# Tuning an antibody Fv against CutA

The target is the divalent-cation tolerance protein CutA.

Target sequence: MLPAFQPTMACVTVPDLETGRRLAAVILQNRLAACVNIIPGLESHYWWEGKIDSAQELLLLIKTSATRLGELERCVKSNHPYQTPEFITFEIDSGSKEYLGWIAENVASTPLT

Starting Fv: VH: QVQLQESGPGLVKPSETLSLTCTVSGFSISDGPWHWVRQAPGKGLEWLGVIHRRGHKVYNTPFTSRLTISVDTSKNQFSLKLSSVTAADTAVYYCARLSSEEENHWGQGTLVTVSS VL: EIVLTQSPDFQSVTPKEKVTITCRASQSVSDFLHWYQQKPDQSPKLLIKHADQLESGIPSRFSGSGSGTDFTLTINSLEAEDAATYYCQQSLLLPWTFGQGTKLEIK

A model of the two together, with the target as the first chain:
Amino acid sequence: MLPAFQPTMACVTVPDLETGRRLAAVILQNRLAACVNIIPGLESHYWWEGKIDSAQELLLLIKTSATRLGELERCVKSNHPYQTPEFITFEIDSGSKEYLGWIAENVASTPLT
Amino acid sequence: QVQLQESGPGLVKPSETLSLTCTVSGFSISDGPWHWVRQAPGKGLEWLGVIHRRGHKVYNTPFTSRLTISVDTSKNQFSLKLSSVTAADTAVYYCARLSSEEENHWGQGTLVTVSS
Amino acid sequence: EIVLTQSPDFQSVTPKEKVTITCRASQSVSDFLHWYQQKPDQSPKLLIKHADQLESGIPSRFSGSGSGTDFTLTINSLEAEDAATYYCQQSLLLPWTFGQGTKLEIK
């Protein structure tokens, strides 16, 4: 019996396009996601050292599975310029059978037989 | 036009701290990333580290205990401090704004000699 | 840390010849491999980014190729001003690293 597949989306904020493209490449090379979307135009407002600050950033949407999240988080933290990068996840409740199957095929750490 | 200029003492005694400042014009220091790279005489380029927005820093492994990169937003500058220097730290030091996605900018470089 | 190994370390070449410099990465850097030129007493100058993208203002005799671990910088019809040291640099993983350099001289 194979582990149950739970499609999952991770969100990661990056400071610039260079970082976004670099993380997307590392994540995909290691089969930690099937797809990484880089969404520009993020205006972040956040608490920093007791004050509200802001920045222009980008958002990564990472399509993966629950079983890959531990390794994905370690990969993001190891390769992100921020010490505490945003890394939050959402279960994908539903989607087209073909697309979710494609995600499963591209993130498996052990080939299905 | 973005310009970067290194400044600081050209001679530093062994065991002391090498301290350099990069003055940036034509761009806000707050928007990083800002890099330091050095080159020993007759040798290749060595990446030292980077500072990003929010003060996040990444240092090359051999330098993690000796290197400090910092920003002074009021002067639009970023700085390098390298402690406990030896003759092996004699090099031309470059400040730079490096990106594979945007235009690169390099300072002209400043030679720092570590000698008694 | 990703080690970049260039070949050759040094090459003496005749003008108008084709020159090939290689860079091998210790692990895949995808296309996050860039080439710099450095002339004596000058700052490094970016020639090619992302393996094969020629920077604005760089002569078309320069070209790059490769992906993953094996990359090549090519200079077609070498000119005298191309005498310099050439470095590959990877930007996929921190810390960023440079190759050891390839010095080209004109015969």

All structures and binding effects described here are computed predictions, and none has been measured.

## CDR-H2 and the light-chain contacts

The first mutant combines H:R53F and L:F32K (H: and L: mark the heavy and light chains, CutA residues have no prefix, and each chain is numbered sequentially). In the starting Fv, H:R53 rests against P15 and A55, while L:F32 lies across R21, R22 and A25. Predicted binding is far weaker, so the start remains the incumbent, meaning the best design so far. No reliable pose emerges. A lysine beside two target arginines could be repelled, but the changes cannot be judged separately.

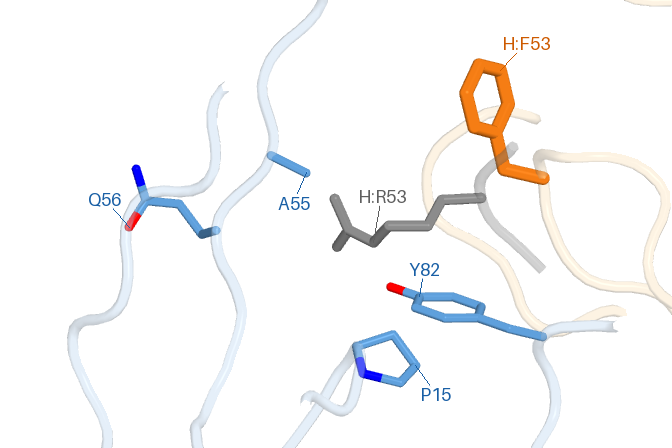
H:R53F near P15, A55, Q56 and Y82, with the old side chain gray, the new one orange and target residues blue. These views use one predicted model apiece and draw its polar contacts as dashes; the text follows the consensus of the predictions, so the two can differ.

Next come H:R54F and H:H56I. H:R54 hydrogen-bonds to Y46, forms a salt bridge with E57 and leans on Y46, W48 and Y82. H:H56 touches P81, Y82 and Q83, bonding to the Q83 backbone. The pair weakens predicted binding. Its placement is uncertain, but neither hydrophobic side chain can supply those polar interactions, which may explain the loss.

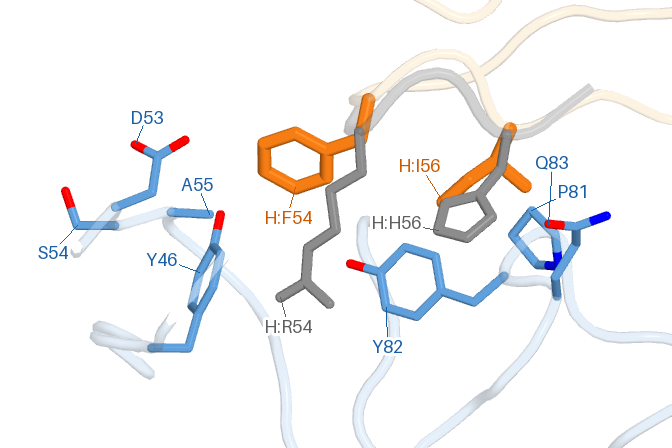
H:R54F and H:H56I with Y46, D53, P81, Y82 and Q83.

H:R53Q with H:H56N puts amides where arginine meets P15 and A55 and histidine meets P81 through Q83. Predicted binding is about the same, and the incumbent stays. H:Q53 keeps P15 and bonds to the Q56 backbone, H:N56 retains only Y82, and H:R54 loses W48. Gains and losses may roughly cancel.

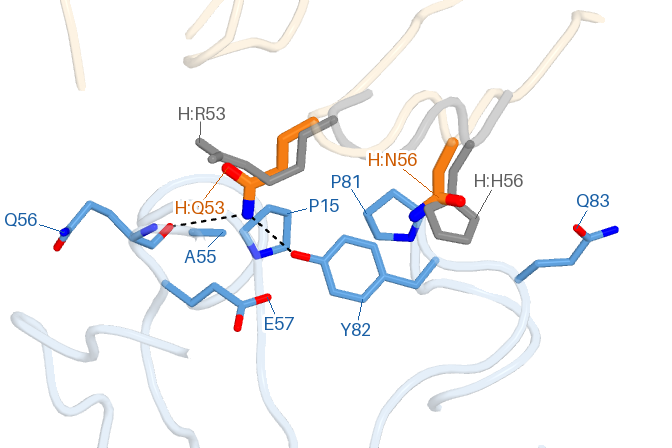
H:R53Q and H:H56N among P15, Q56, P81, Y82 and Q83.

L:L92D replaces a CDR-L3 leucine that sits against V26. This alone makes predicted binding far weaker. There is no trustworthy pose to inspect, but a carboxylate would probably pay heavily for shedding water beside a valine.

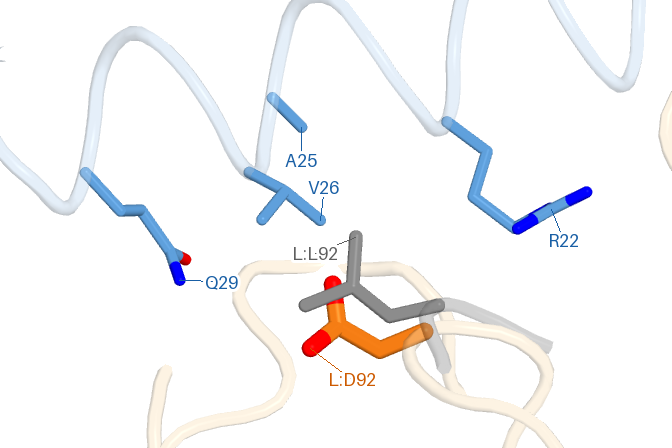
L:L92D laid onto the earlier design's pose, beside R22, A25, V26 and Q29.

H:R53G removes the side chain that reaches P15 and A55. Predicted binding is essentially unchanged, and the change is not kept. Glycine makes no lasting contact and H:H52 picks up P15, while H:R54 loses W48 and H:H56 loses its bond to Q83. The arginine at H:53 appears dispensable in this background.

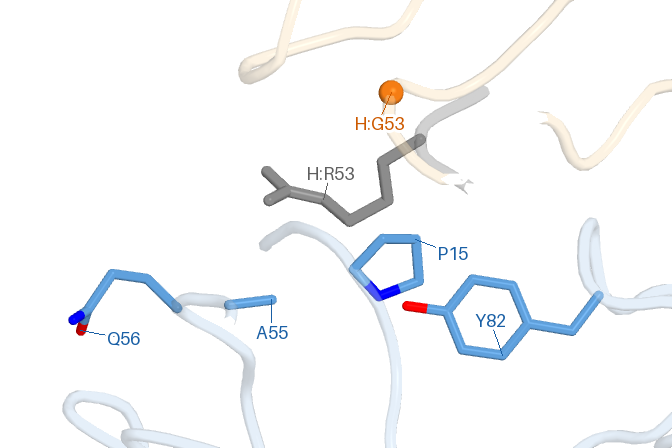
H:R53G with P15, A55, Q56 and Y82.

## CDR-H1 and CDR-L1

H:S28P alters a residue with no steady target contact, and its partner L:F32W enlarges the ring lying over R21, R22 and A25. Predicted binding is stronger, and both changes enter the incumbent. H:P28 still makes no steady contact, whereas L:W32 keeps the old partners and adds E18. Elsewhere, H:S99 gains a hydrogen bond to E18, H:R53 gains one to the P15 backbone, and H:V58 meets P81, though L:L94 and L:W96 loosen from R22 and E18 respectively. The broad indole plausibly covers more of the helix's long side chains, but proline could also help by stiffening its loop.

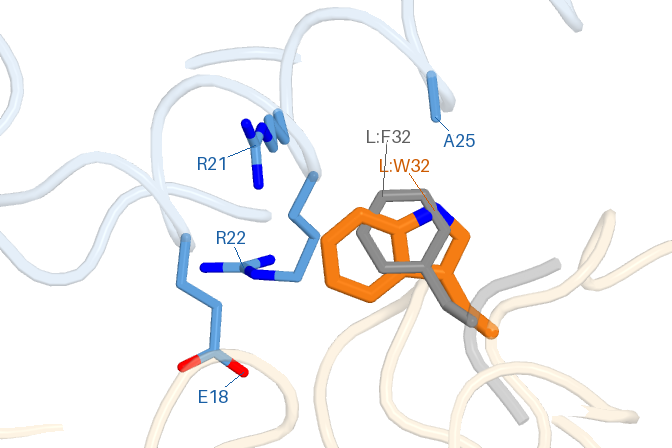
L:F32W against E18, R21, R22 and A25.

H:G32S adds a small side chain at a position that does not steadily touch CutA. The result is stronger predicted binding, so this becomes the incumbent. Serine makes no lasting contact either, so contacts do not explain the gain. Reduced loop flexibility is one possibility.

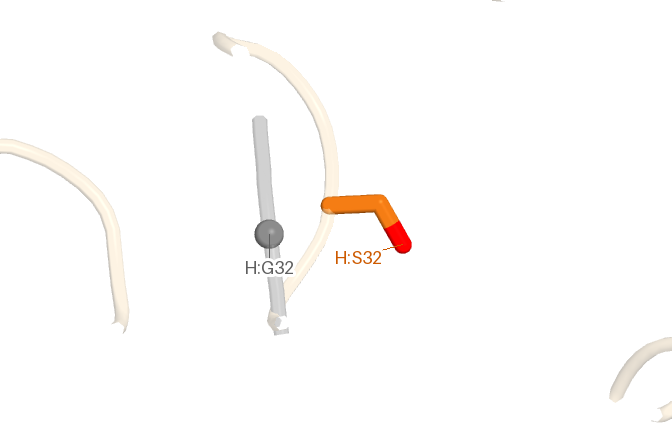
H:G32S, with no target residue close enough to draw.

## CDR-L3 and the target helices

L:W96Y swaps a ring that only grazes E18 and R22. Predicted binding comes out weaker, and tryptophan stays. The tyrosine brushes R22 alone. So small a contact difference explains little, and the larger ring may instead support the neighboring loops.

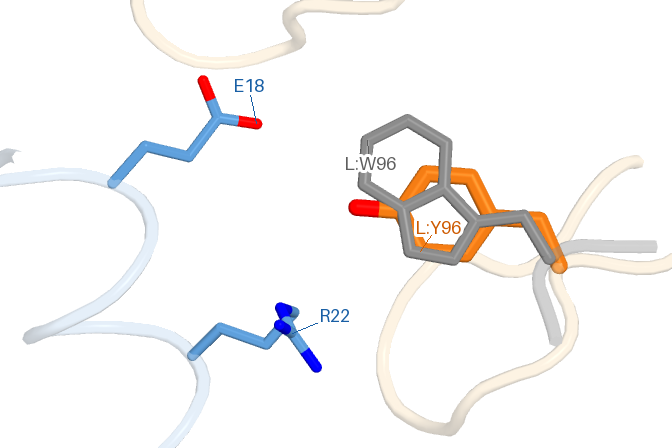
L:W96Y near E18 and R22.

L:L92F changes a leucine that now touches A25 and V26 and bonds to R22 through its own backbone. Predicted binding is weaker than the incumbent's. Phenylalanine preserves those interactions and reaches Q29, and H:H56 regains its bond to Q83. However, L:S28 loses its backbone bond to Q29 and L:W32 loses A25, suggesting that the extra bulk displaces useful neighbors.

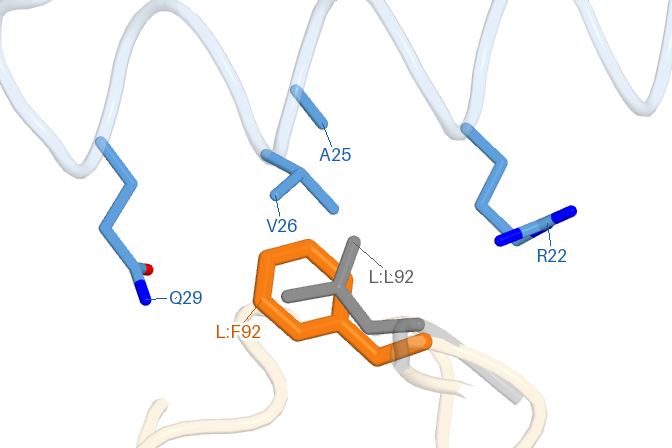
L:L92F beside R22, A25, V26 and Q29.

L:L92G and L:L94G together remove that same leucine and another that lies against N79 and bonds to it through the binder backbone. Predicted binding becomes far weaker, with no dependable pose. Glycine can still make backbone hydrogen bonds, so lost nonpolar surface and a floppier loop are the likelier causes.

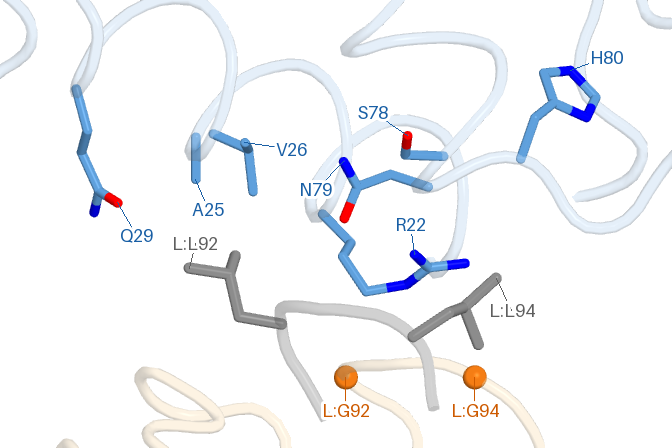
L:L92G and L:L94G with R22, A25, V26 and N79.

In L:L93K with L:L94M, the outgoing leucines contact V26 and N79 respectively. Binding is predicted to be far weaker. The complex cannot be placed with confidence. A charge near V26 may be costly, as suspected for L:L92D, although methionine could share the blame.

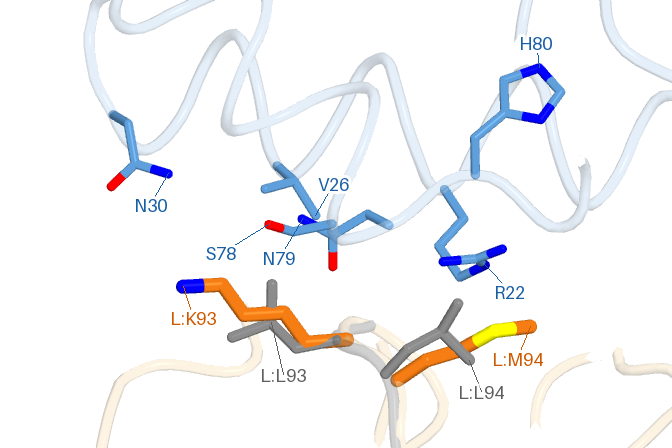
L:L93K and L:L94M near R22, V26, N30 and N79.

## Around CDR-H3 and CDR-H2

H:S100T comes paired with L:S30K. H:S100 hydrogen-bonds to E18 through both backbone and side chain, while L:S30 just skims Q29. This mutant has far weaker predicted binding. Threonine keeps both bonds and lysine only brushes A25 and Q29, but H:E101 now sits close to the similarly charged E18. That repulsion could contribute, though neither change is tested alone.

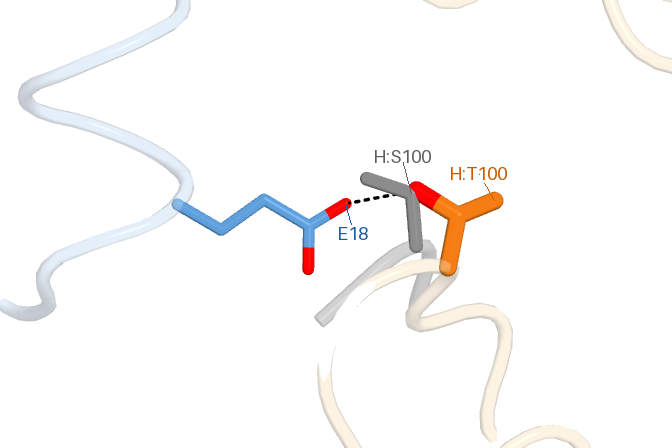
H:S100T beside E18.

H:R53I and H:R54V put branched hydrocarbons in place of both arginines. In the incumbent, H:R53 touches P15 and bonds to the P15 and Q56 backbones. H:R54 contacts Y46 and Y82, hydrogen-bonds to Y82 and pairs with E57. Predicted binding is far weaker, and no convincing pose forms. Since H:53 earlier tolerated glycine and glutamine, losing H:R54 or crowding the loop with branched residues seems the better explanation.

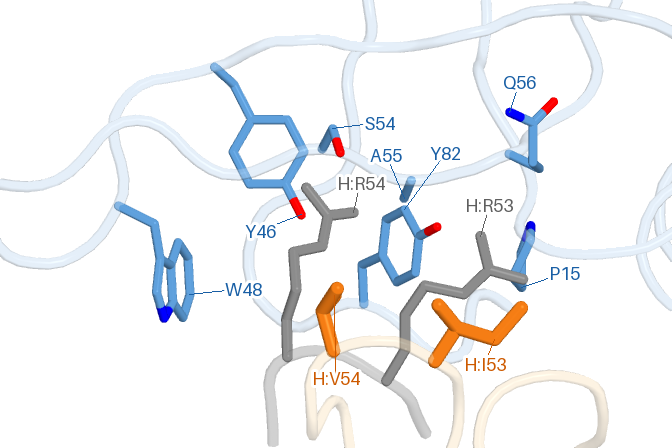
H:R53I and H:R54V among P15, Y46, W48, Q56 and Y82.

Another mutant joins H:R53V, at the arginine that bonds to P15 and Q56, with H:S99H, at a serine that bonds to E18. Together they give far weaker predicted binding. The new contacts are unresolved. Histidine may be too large for the serine's place, or valine may suit CDR-H2 poorly.

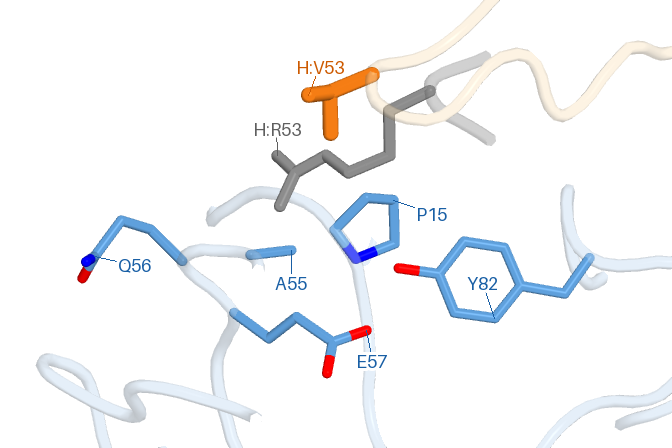
H:R53V with P15, A55, Q56, E57 and Y82.

H:S99G on its own deletes the hydroxyl that bonds to E18. Predicted binding weakens. Glycine hardly reaches E18, H:S100 loses its side-chain bond to that residue, and H:R54 no longer leans on Y82. A new backbone bond from H:E101 to E18 apparently cannot replace the pair of serine hydroxyls.

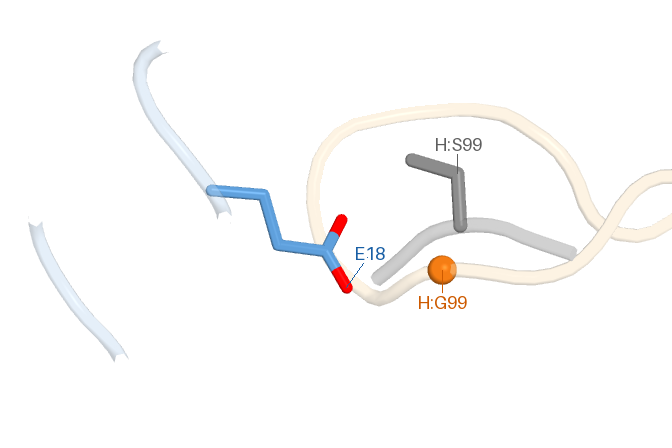
H:S99G next to E18.

H:R54Y and H:H56I replace the arginine that engages Y46, E57 and Y82 and the histidine that rests on Y82. The prediction is for far weaker binding. H:Y54 turns to A55 and Q56, bonding to the Q56 backbone, and H:I56 covers P81 and Y82. Although H:H52 and L:S30 gain bonds to D16 and Q29 respectively, L:W32 loses E18 and the acidic H:E101 approaches it. The new contacts probably cannot offset that repulsion and the missing arginine.

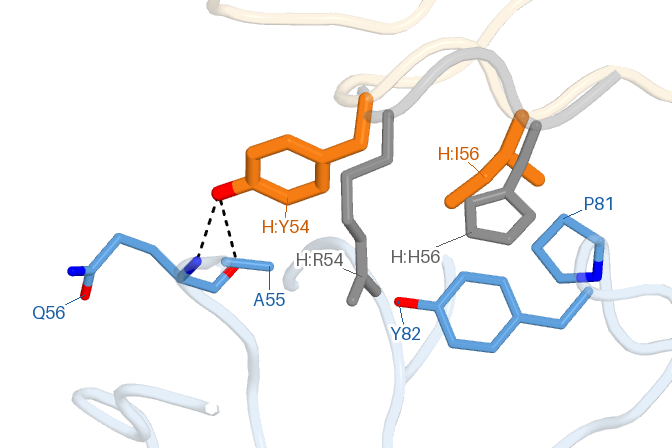
H:R54Y and H:H56I near A55, Q56, P81 and Y82, with the old binder laid onto the new pose.

H:H52Y and L:L94F enlarge a histidine that touches P81 and the leucine at the N79 contact. Predicted binding is stronger, and both are kept. H:Y52 spans P15 and P81, while L:F94 holds its backbone bond to N79 and contacts R22, N79 and P81. H:R54 gives up its E57 salt bridge and its packing against Y82. Aromatic faces often sit well on proline rings, which may explain the net gain, but the credit cannot be divided.

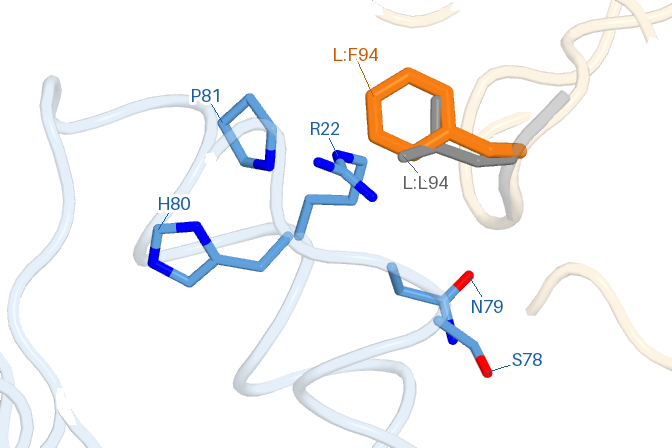
L:L94F with R22, S78, N79, H80 and P81.

## What the CutA surface asks of a binder

The best design carries H:S28P, H:G32S, H:H52Y, L:F32W and L:L94F. Its predicted binding is far stronger than the starting Fv's, and its interface is modelled with moderate confidence.

Final Fv: VH: QVQLQESGPGLVKPSETLSLTCTVSGFPISDSPWHWVRQAPGKGLEWLGVIYRRGHKVYNTPFTSRLTISVDTSKNQFSLKLSSVTAADTAVYYCARLSSEEENHWGQGTLVTVSS VL: EIVLTQSPDFQSVTPKEKVTITCRASQSVSDWLHWYQQKPDQSPKLLIKHADQLESGIPSRFSGSGSGTDFTLTINSLEAEDAATYYCQQSLLFPWTFGQGTKLEIK

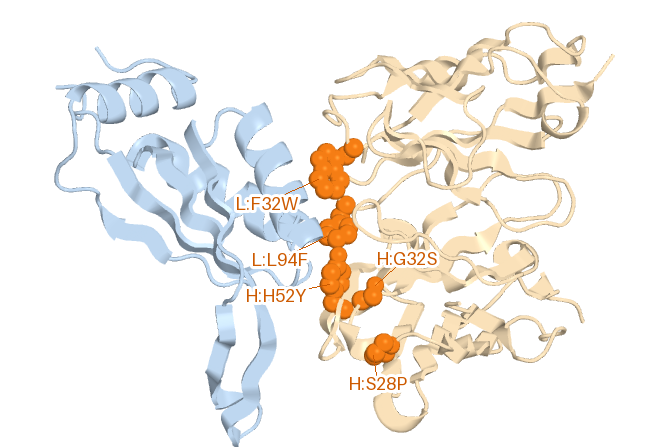
The whole final complex, with CutA pale blue, the Fv pale orange and side chains that differ from the start as orange spheres.

The predictions favor broad aromatic contacts: tryptophan at L:32 over E18, R21, R22 and A25, and tyrosine at H:52 with phenylalanine at L:94 around P81. Each arrives as part of a pair, so individual contributions remain uncertain. Leucines suit L:92 and L:93 beside V26, while serine at H:32 and tryptophan at L:96 are preferred despite little direct contact.

Among polar contacts, the predictions favor small hydroxyl groups facing E18, most clearly H:S99, and arginine at H:54, which ends up against Y46 and W48 with a salt bridge to D53. H:E101 pairs with R21 and L:S28 bonds to Q29, though neither is varied.

They disfavor acidic or bulkier residues at L:92 and, on evidence from paired changes only, glycines in CDR-L3, lysines facing the E18 to Q29 helix, and hydrophobic replacements for the CDR-H2 arginines.